How can a binder cover a patch of greasy side chains while satisfying the charged and polar groups around it? That is the problem at this mostly helical site on ATP synthase subunit delta from Bacillota, where phenylalanine and valine lie among aspartate, glutamate and glutamine.

Target sequence: MAGIAAKSYSDALFTLAQEEQKLDAFKADLCMMDEQLKAYPDFMRVLTHPKIHKEEKKQTLASVFGSEVNHMVLNFAKLLIDKSRFQSFHDITREFVKQYNKVNNIEVAHVRTAKKLDAAEITRLKSMLEKKLLKTVELKIQEDPDLLAGLRIKINDMVLDNTARSRMDNLKQLAQSEPVQES

Starting nanobody (VHH): EVQLVESGGGLVQPGGSLRLSCAASGFTLYLYMMSWVRQAPGKGLEWIGRILLSFGPKYNPSLESLVTISRDNSKNTLYLQMNSLRAEDTATYYCARHVAIERDYRTYVRMDVWGQGTTVTVSS

This is the structural model for those sequences.
Amino acid sequence: MAGIAAKSYSDALFTLAQEEQKLDAFKADLCMMDEQLKAYPDFMRVLTHPKIHKEEKKQTLASVFGSEVNHMVLNFAKLLIDKSRFQSFHDITREFVKQYNKVNNIEVAHVRTAKKLDAAEITRLKSMLEKKLLKTVELKIQEDPDLLAGLRIKINDMVLDNTARSRMDNLKQLAQSEPVQES
Amino acid sequence: EVQLVESGGGLVQPGGSLRLSCAASGFTLYLYMMSWVRQAPGKGLEWIGRILLSFGPKYNPSLESLVTISRDNSKNTLYLQMNSLRAEDTATYYCARHVAIERDYRTYVRMDVWGQGTTVTVSS
């Protein structure tokens, strides 16, 4: 039910962004706001608190973001406050980004690595995955000290085509060239 | 009534320290961007820094090593800690509340409420 409501808000915002020819700007603004809300939990608590007046919540929101995000995105956030739906902001952003990636032929590859990758390694990995997927690939890299060695790559939130992926020898070679810790 | 009252000013020797207070009433201080500003005799206004929510305070770079802004939400009070004070820090110190104003699809931030000020004199 929350996912259905979040998708409805996201679809409406996505349609507006397309009509205004500002899809990239909307994505950037939503992601920046979402990062700030995650980094500062007290800010999210204020915006969702039942005893804080909606006008004060909107004033605080405008003070933080008003000069940094486009006016339509700010007004959308204020609408969520008016509808008492601001707790869904992360889900709405996630749905927007999913739709953004779909129309732009982007796959997100979640990479867990035992050690930090340098820029050259990141470039090679991105290029290899783009050749295999015939899509633009965005890497989201996380250092995982629980891995003794190698890489773990996840695409489409656990959807890996194991039959079509039997030829991902590079990934298996990276994991098999060093001991793999169970997780 | 929205009101800000500064206190804690006075005479202090060079190298000394002082903590100023700003008591807010009529609004919840935590929810608003708040600044400290000073005005030396015969000079213009100089912004010291601001605080909002749990975001780290932001300071005028020329003063950053000398000042710390904090607040006590239970007392609805803003603080300015000043260290290593110099004669040039002699000024009237104000706290100010900011508001966002939206006009013509643009958002501006301005100070809408000021305190009366508290005077700090740094003299041997």

Numbering runs sequentially along each chain, not by an antibody scheme. Each mutant is compared with the parent, the best design so far. Every gain, loss or tie described here, like every structure, is computed rather than measured.

What does L31W do in the binder's CDR1 loop? It is predicted to diminish binding sharply. Leu31 rests against the target's Val46, Ile52 and Glu56 and makes a backbone hydrogen bond to Thr60. The mutant cannot be placed reliably, which suggests that tryptophan is too bulky here.

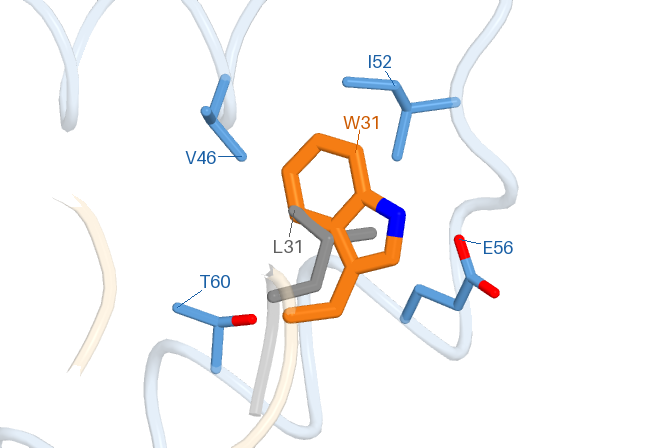
L31W near Val46, Ile52, Glu56 and Thr60, with the old side chain gray, the new one orange and these target residues blue. Dashes in these pictures mark polar contacts in a single prediction; some don't hold up in repeat predictions, and the text doesn't count them.

How do Y30F and L31Y fare together in CDR1? The mutant comes out far behind in the prediction, with no dependable pose. Phenylalanine lacks the hydroxyl with which Tyr30 can hydrogen-bond to target Asp42, while tyrosine may crowd Leu31's niche. Either substitution could be responsible.

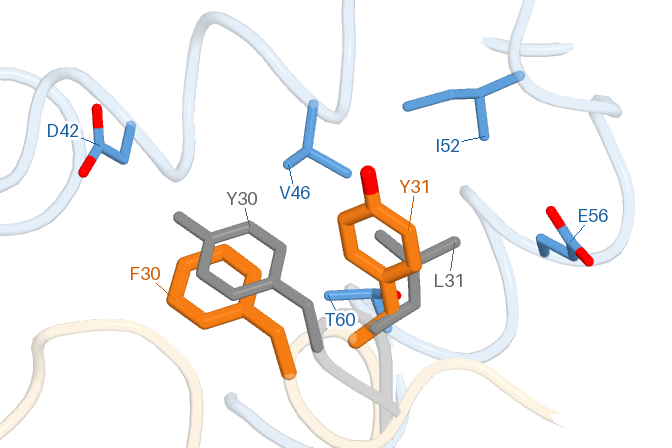
Y30F and L31Y beside target Asp42, Val46, Ile52, Glu56 and Thr60.

What follows from V109L in CDR3? The modelled interface improves, and this mutant becomes the parent. Valine makes no consistent contact with the target, whereas leucine lies against its Ser63. The extra carbon probably supplies the reach to close a gap.

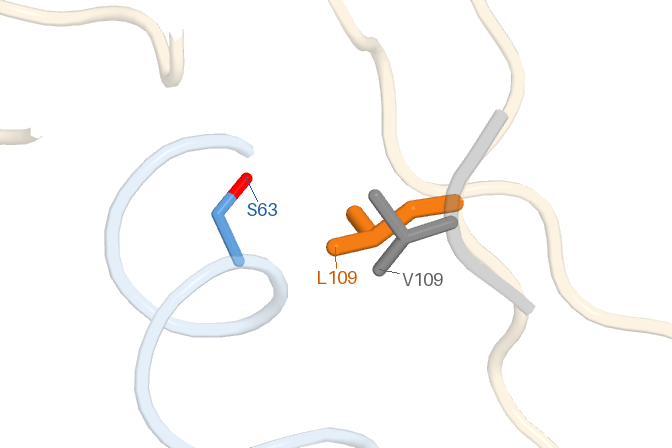
V109L next to target Ser63.

And A100L, in the same loop? The modelled interface deteriorates badly. Ala100 touches target Ala62 and makes a backbone hydrogen bond to Gln59, but leucine yields no convincing complex. A backbone this close to the helix may leave room only for a small side chain.

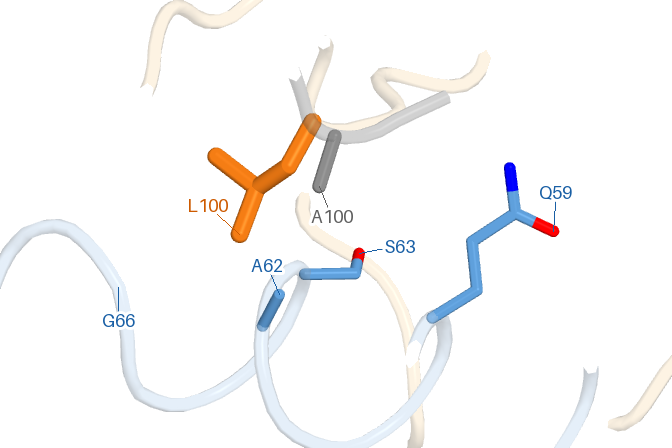
A100L among target Gln59, Ala62, Ser63 and Gly66.

What is the effect of V99S in CDR3? It is predicted to diminish binding greatly. Val99 leans on target Gln59, and with serine the binder's placement becomes uncertain. A smaller, polar side chain may give up packing that steadies the loop.

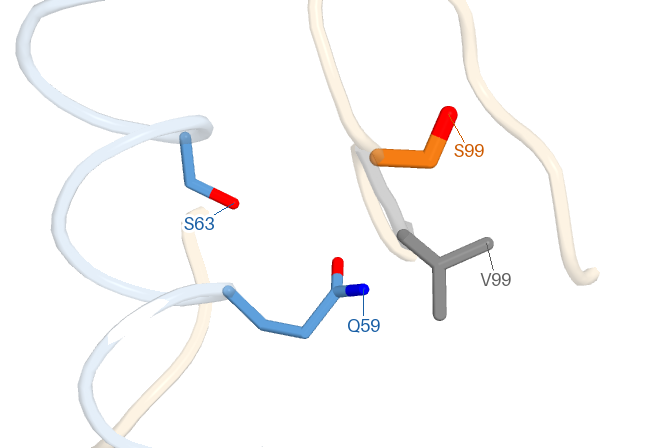
V99S with target Gln59 and Ser63.

How does S54D in CDR2 compare? It falls far behind in the prediction and has no reliable pose. Ser54 hydrogen-bonds to target Asp42 through both backbone and side chain. Aspartate replaces the hydroxyl donor with a negative charge, which probably repels that carboxylate.

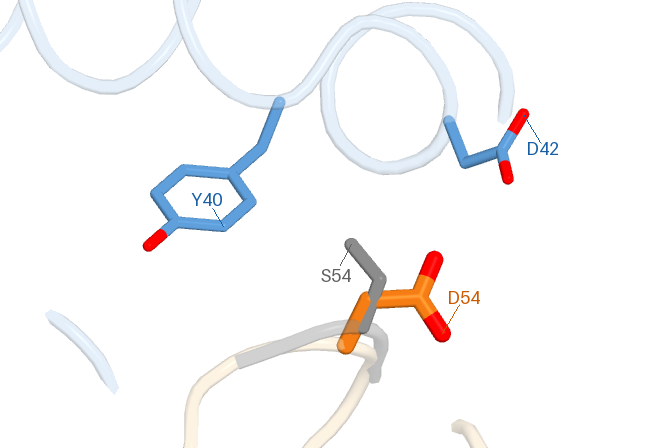
S54D beside target Tyr40 and Asp42.

What happens with L52I in CDR2? This substitution is predicted to boost binding and is carried forward. Leucine and isoleucine both touch target Val64, so the contacts do not explain the gain. Branching nearer the backbone might suit the local fold.

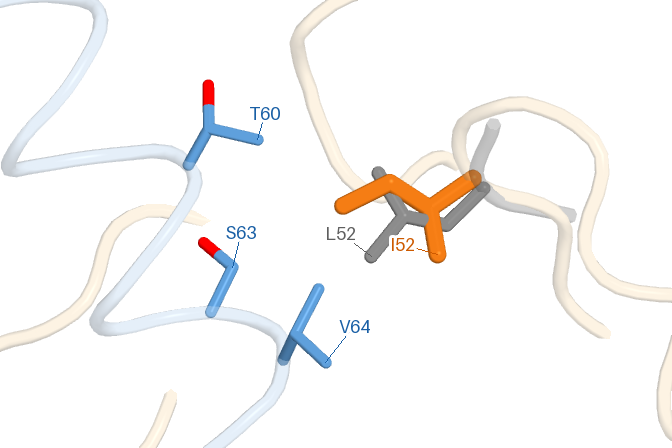
L52I near target Thr60, Ser63 and Val64.

Where does S54R leave the design? It comes out about level in the prediction, and the parent stays. Arginine lies against target Asp42 and forms a salt bridge with it, but the hydrogen bonds from binder Ser54 and Tyr30 to that residue disappear. The charge attraction seems roughly to repay their loss.

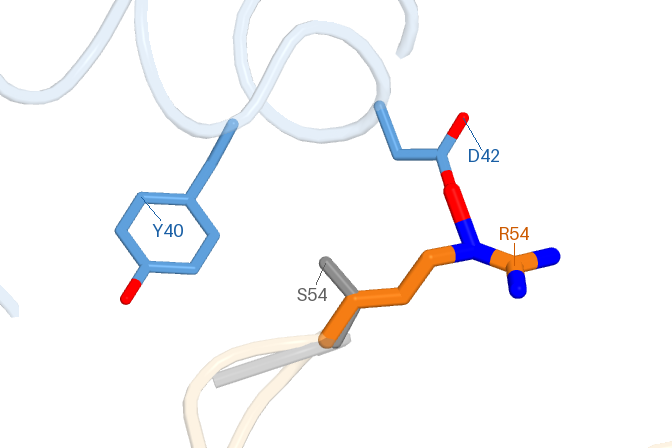
S54R with target Tyr40 and Asp42.

What about L31F in CDR1? The modelled interface deteriorates severely. Leucine's fit against target Val46, Ile52 and Glu56 gives way to an unsettled pose. Phenylalanine is also hydrophobic, so size and shape are the likely trouble, consistent with the tryptophan and tyrosine mutants.

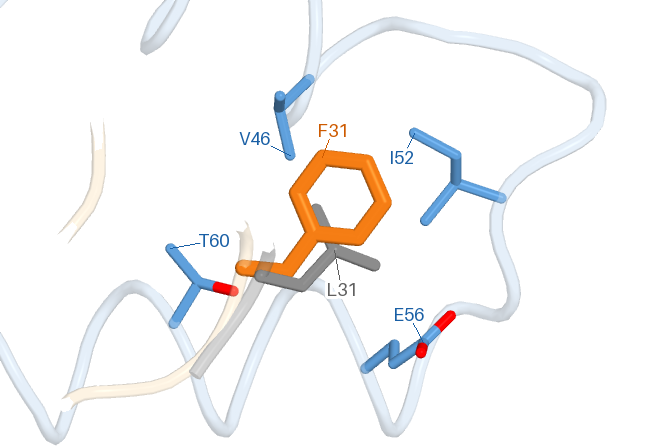
L31F among target Val46, Ile52, Glu56 and Thr60.

How does CDR2 respond to L53F with F55R? The pair is predicted to diminish binding substantially. Leu53 contacts target Phe43 and Thr60, whereas Phe53 meets Asp42, Phe43 and Val46. Phe55 covers target Tyr40, Phe43 and Val64, whereas Arg55 hydrogen-bonds to Gln36 and the Val64 backbone and forms a salt bridge with Glu68.

Binder Tyr30 and Ser54 also lose their hydrogen bonds to Asp42. The new polar links apparently cannot replace these bonds and the aromatic packing, though neither substitution can be blamed alone.

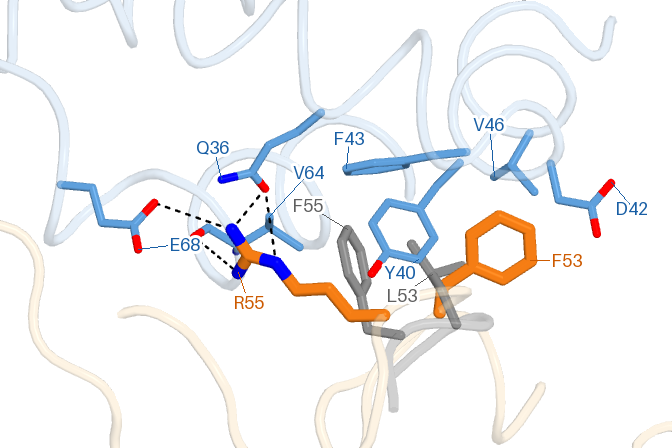
L53F and F55R amid target Gln36, Tyr40, Asp42, Phe43, Val46, Val64 and Glu68.

What results from S54T in CDR2 plus Y105G in CDR3? The mutant comes out behind in the prediction. Thr54 touches target Asp42 without serine's hydrogen bonds, and binder Tyr30 loses its bond there too. Gly105 trades ring packing against target His71 for a backbone hydrogen bond to it. The cost could arise at either site.

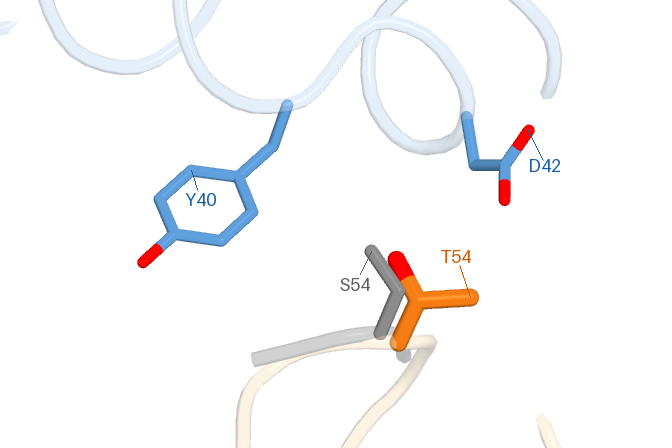
S54T near target Tyr40 and Asp42.

How do M33I in CDR1 and F55L in CDR2 combine? The modelled interface deteriorates sharply, leaving no trustworthy pose. In the parent, Met33 touches target Ser63, and Phe55 spans Tyr40, Phe43 and Val64. Both replacements have less reach and may leave gaps, but their effects cannot be separated.

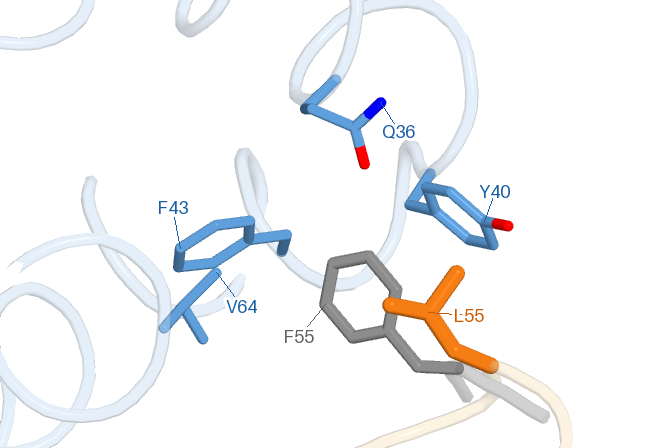
F55L, laid onto the parent's pose, with target Gln36, Tyr40, Phe43 and Val64.

What does S54Y bring to CDR2? It is predicted to diminish binding markedly. Tyrosine rests on target Asp42 with neither serine's hydrogen bonds nor arginine's compensating charge. Binder Tyr30 and Tyr32 lose their hydrogen bonds to target Asp42 and Glu56, respectively, and target Val46 now meets binder Leu53 instead of Leu31. The ring seems to shift the neighboring loops.

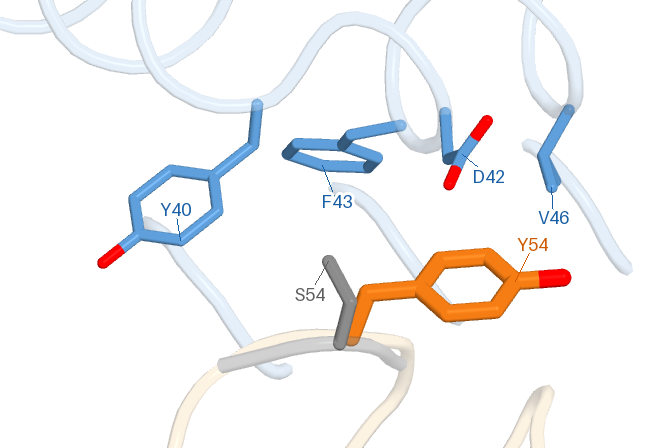
S54Y beside target Tyr40, Asp42, Phe43 and Val46.

What about G56P in CDR2 with Y105F in CDR3? The mutant comes out ahead in the prediction, and both substitutions pass into the parent. Gly56 has no lasting target contact, but proline reaches Tyr40 and may also stiffen the loop. Phe105 keeps the packing against target His71 without a hydroxyl. Either or both could account for the gain.

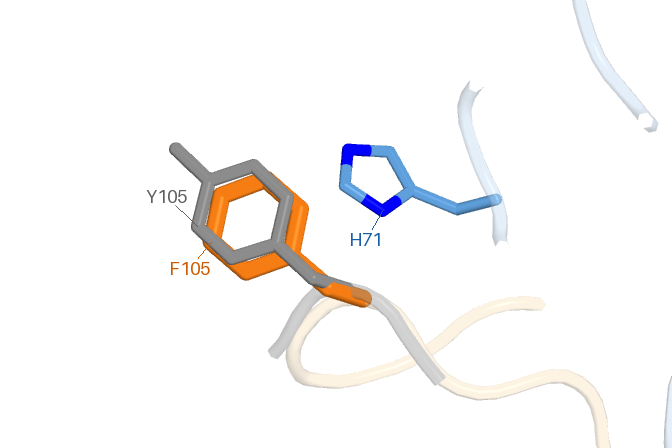
Y105F next to target His71.

How does S54D fare alongside the reversal F105Y? The modelled interface deteriorates greatly, and no clear pose emerges. Tyr105 sits against target His71 in earlier parents, whereas S54D alone already carries a heavy predicted penalty. Repulsion from target Asp42 is therefore the likelier cause.

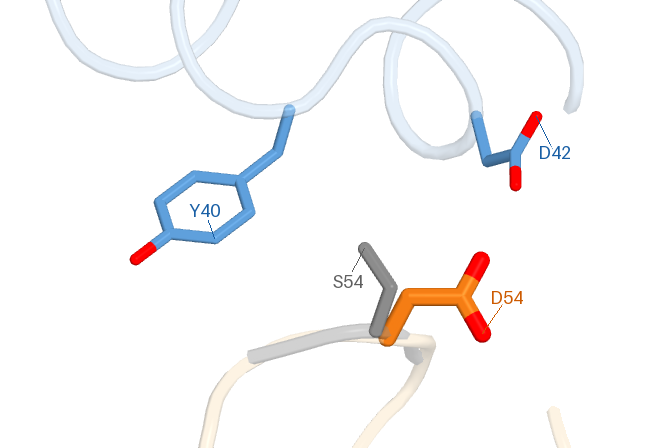
S54D near target Tyr40 and Asp42.

What comes of S54I in CDR2 with H98N in CDR3? The pair lands far behind in the prediction, without a credible bound arrangement. Isoleucine cannot make serine's side-chain hydrogen bond to target Asp42. His98 only grazes target Gln59 but might support its own loop, so the cause remains ambiguous.

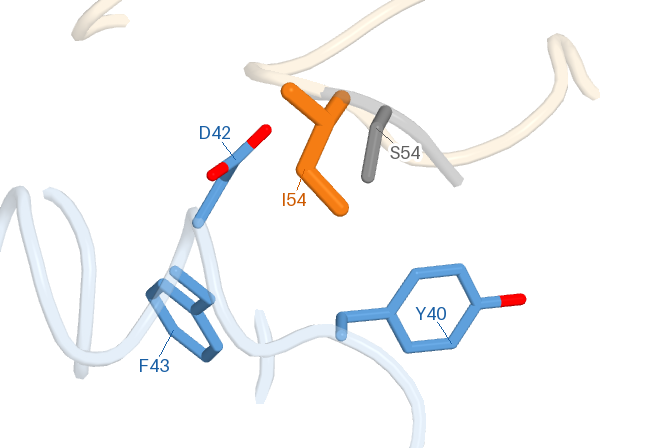
S54I with target Tyr40, Asp42 and Phe43.

What does Y30L change in CDR1? It is predicted to diminish binding. Tyr30 both lies against target Asp42 and hydrogen-bonds to it, while leucine scarcely reaches it. The shorter, nonpolar side chain is probably a poorer partner for a carboxylate.

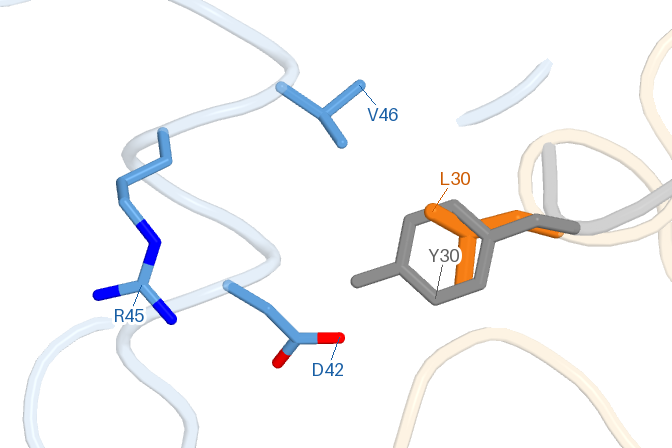
Y30L near target Asp42, Arg45 and Val46.

The best design overall carries L52I, G56P, Y105F and V109L. It comes out far ahead of the start in the prediction, with a confidently modelled interface.

Final sequence: EVQLVESGGGLVQPGGSLRLSCAASGFTLYLYMMSWVRQAPGKGLEWIGRIILSFPPKYNPSLESLVTISRDNSKNTLYLQMNSLRAEDTATYYCARHVAIERDFRTYLRMDVWGQGTTVTVSS

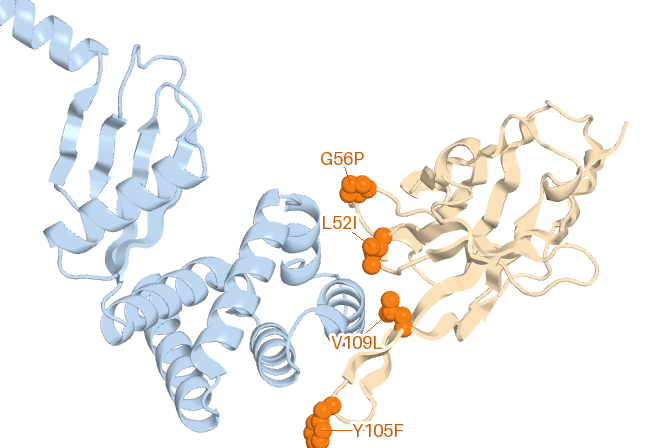
The final complex, with the target pale blue, the binder pale orange and side chains that differ from the start as orange spheres.

What, then, does this target want from a binder? The predictions favor a hydrophobic CDR2 face of Ile52, Leu53, Phe55 and Pro56 over the target's Tyr40, Phe43 and Val64. Beside it, they favor hydrogen-bond donors for target Asp42, supplied by Tyr30 and Ser54, with arginine a roughly equal option at 54. Elsewhere on the binder they favor leucine at 31, valine at 99, a small alanine at 100, an aromatic ring at 105 against target His71, and leucine at 109 to reach target Ser63. Binder Tyr32 and Glu102 add polar links to target Glu56 and Lys78, though neither is varied here.

The predictions argue against aromatic rings at binder position 31, leucine at 30 or 100, serine at 99, and negative charge or uncharged bulk at 54. Replacing Phe55 also looks unfavorable, although that evidence comes only from double mutants.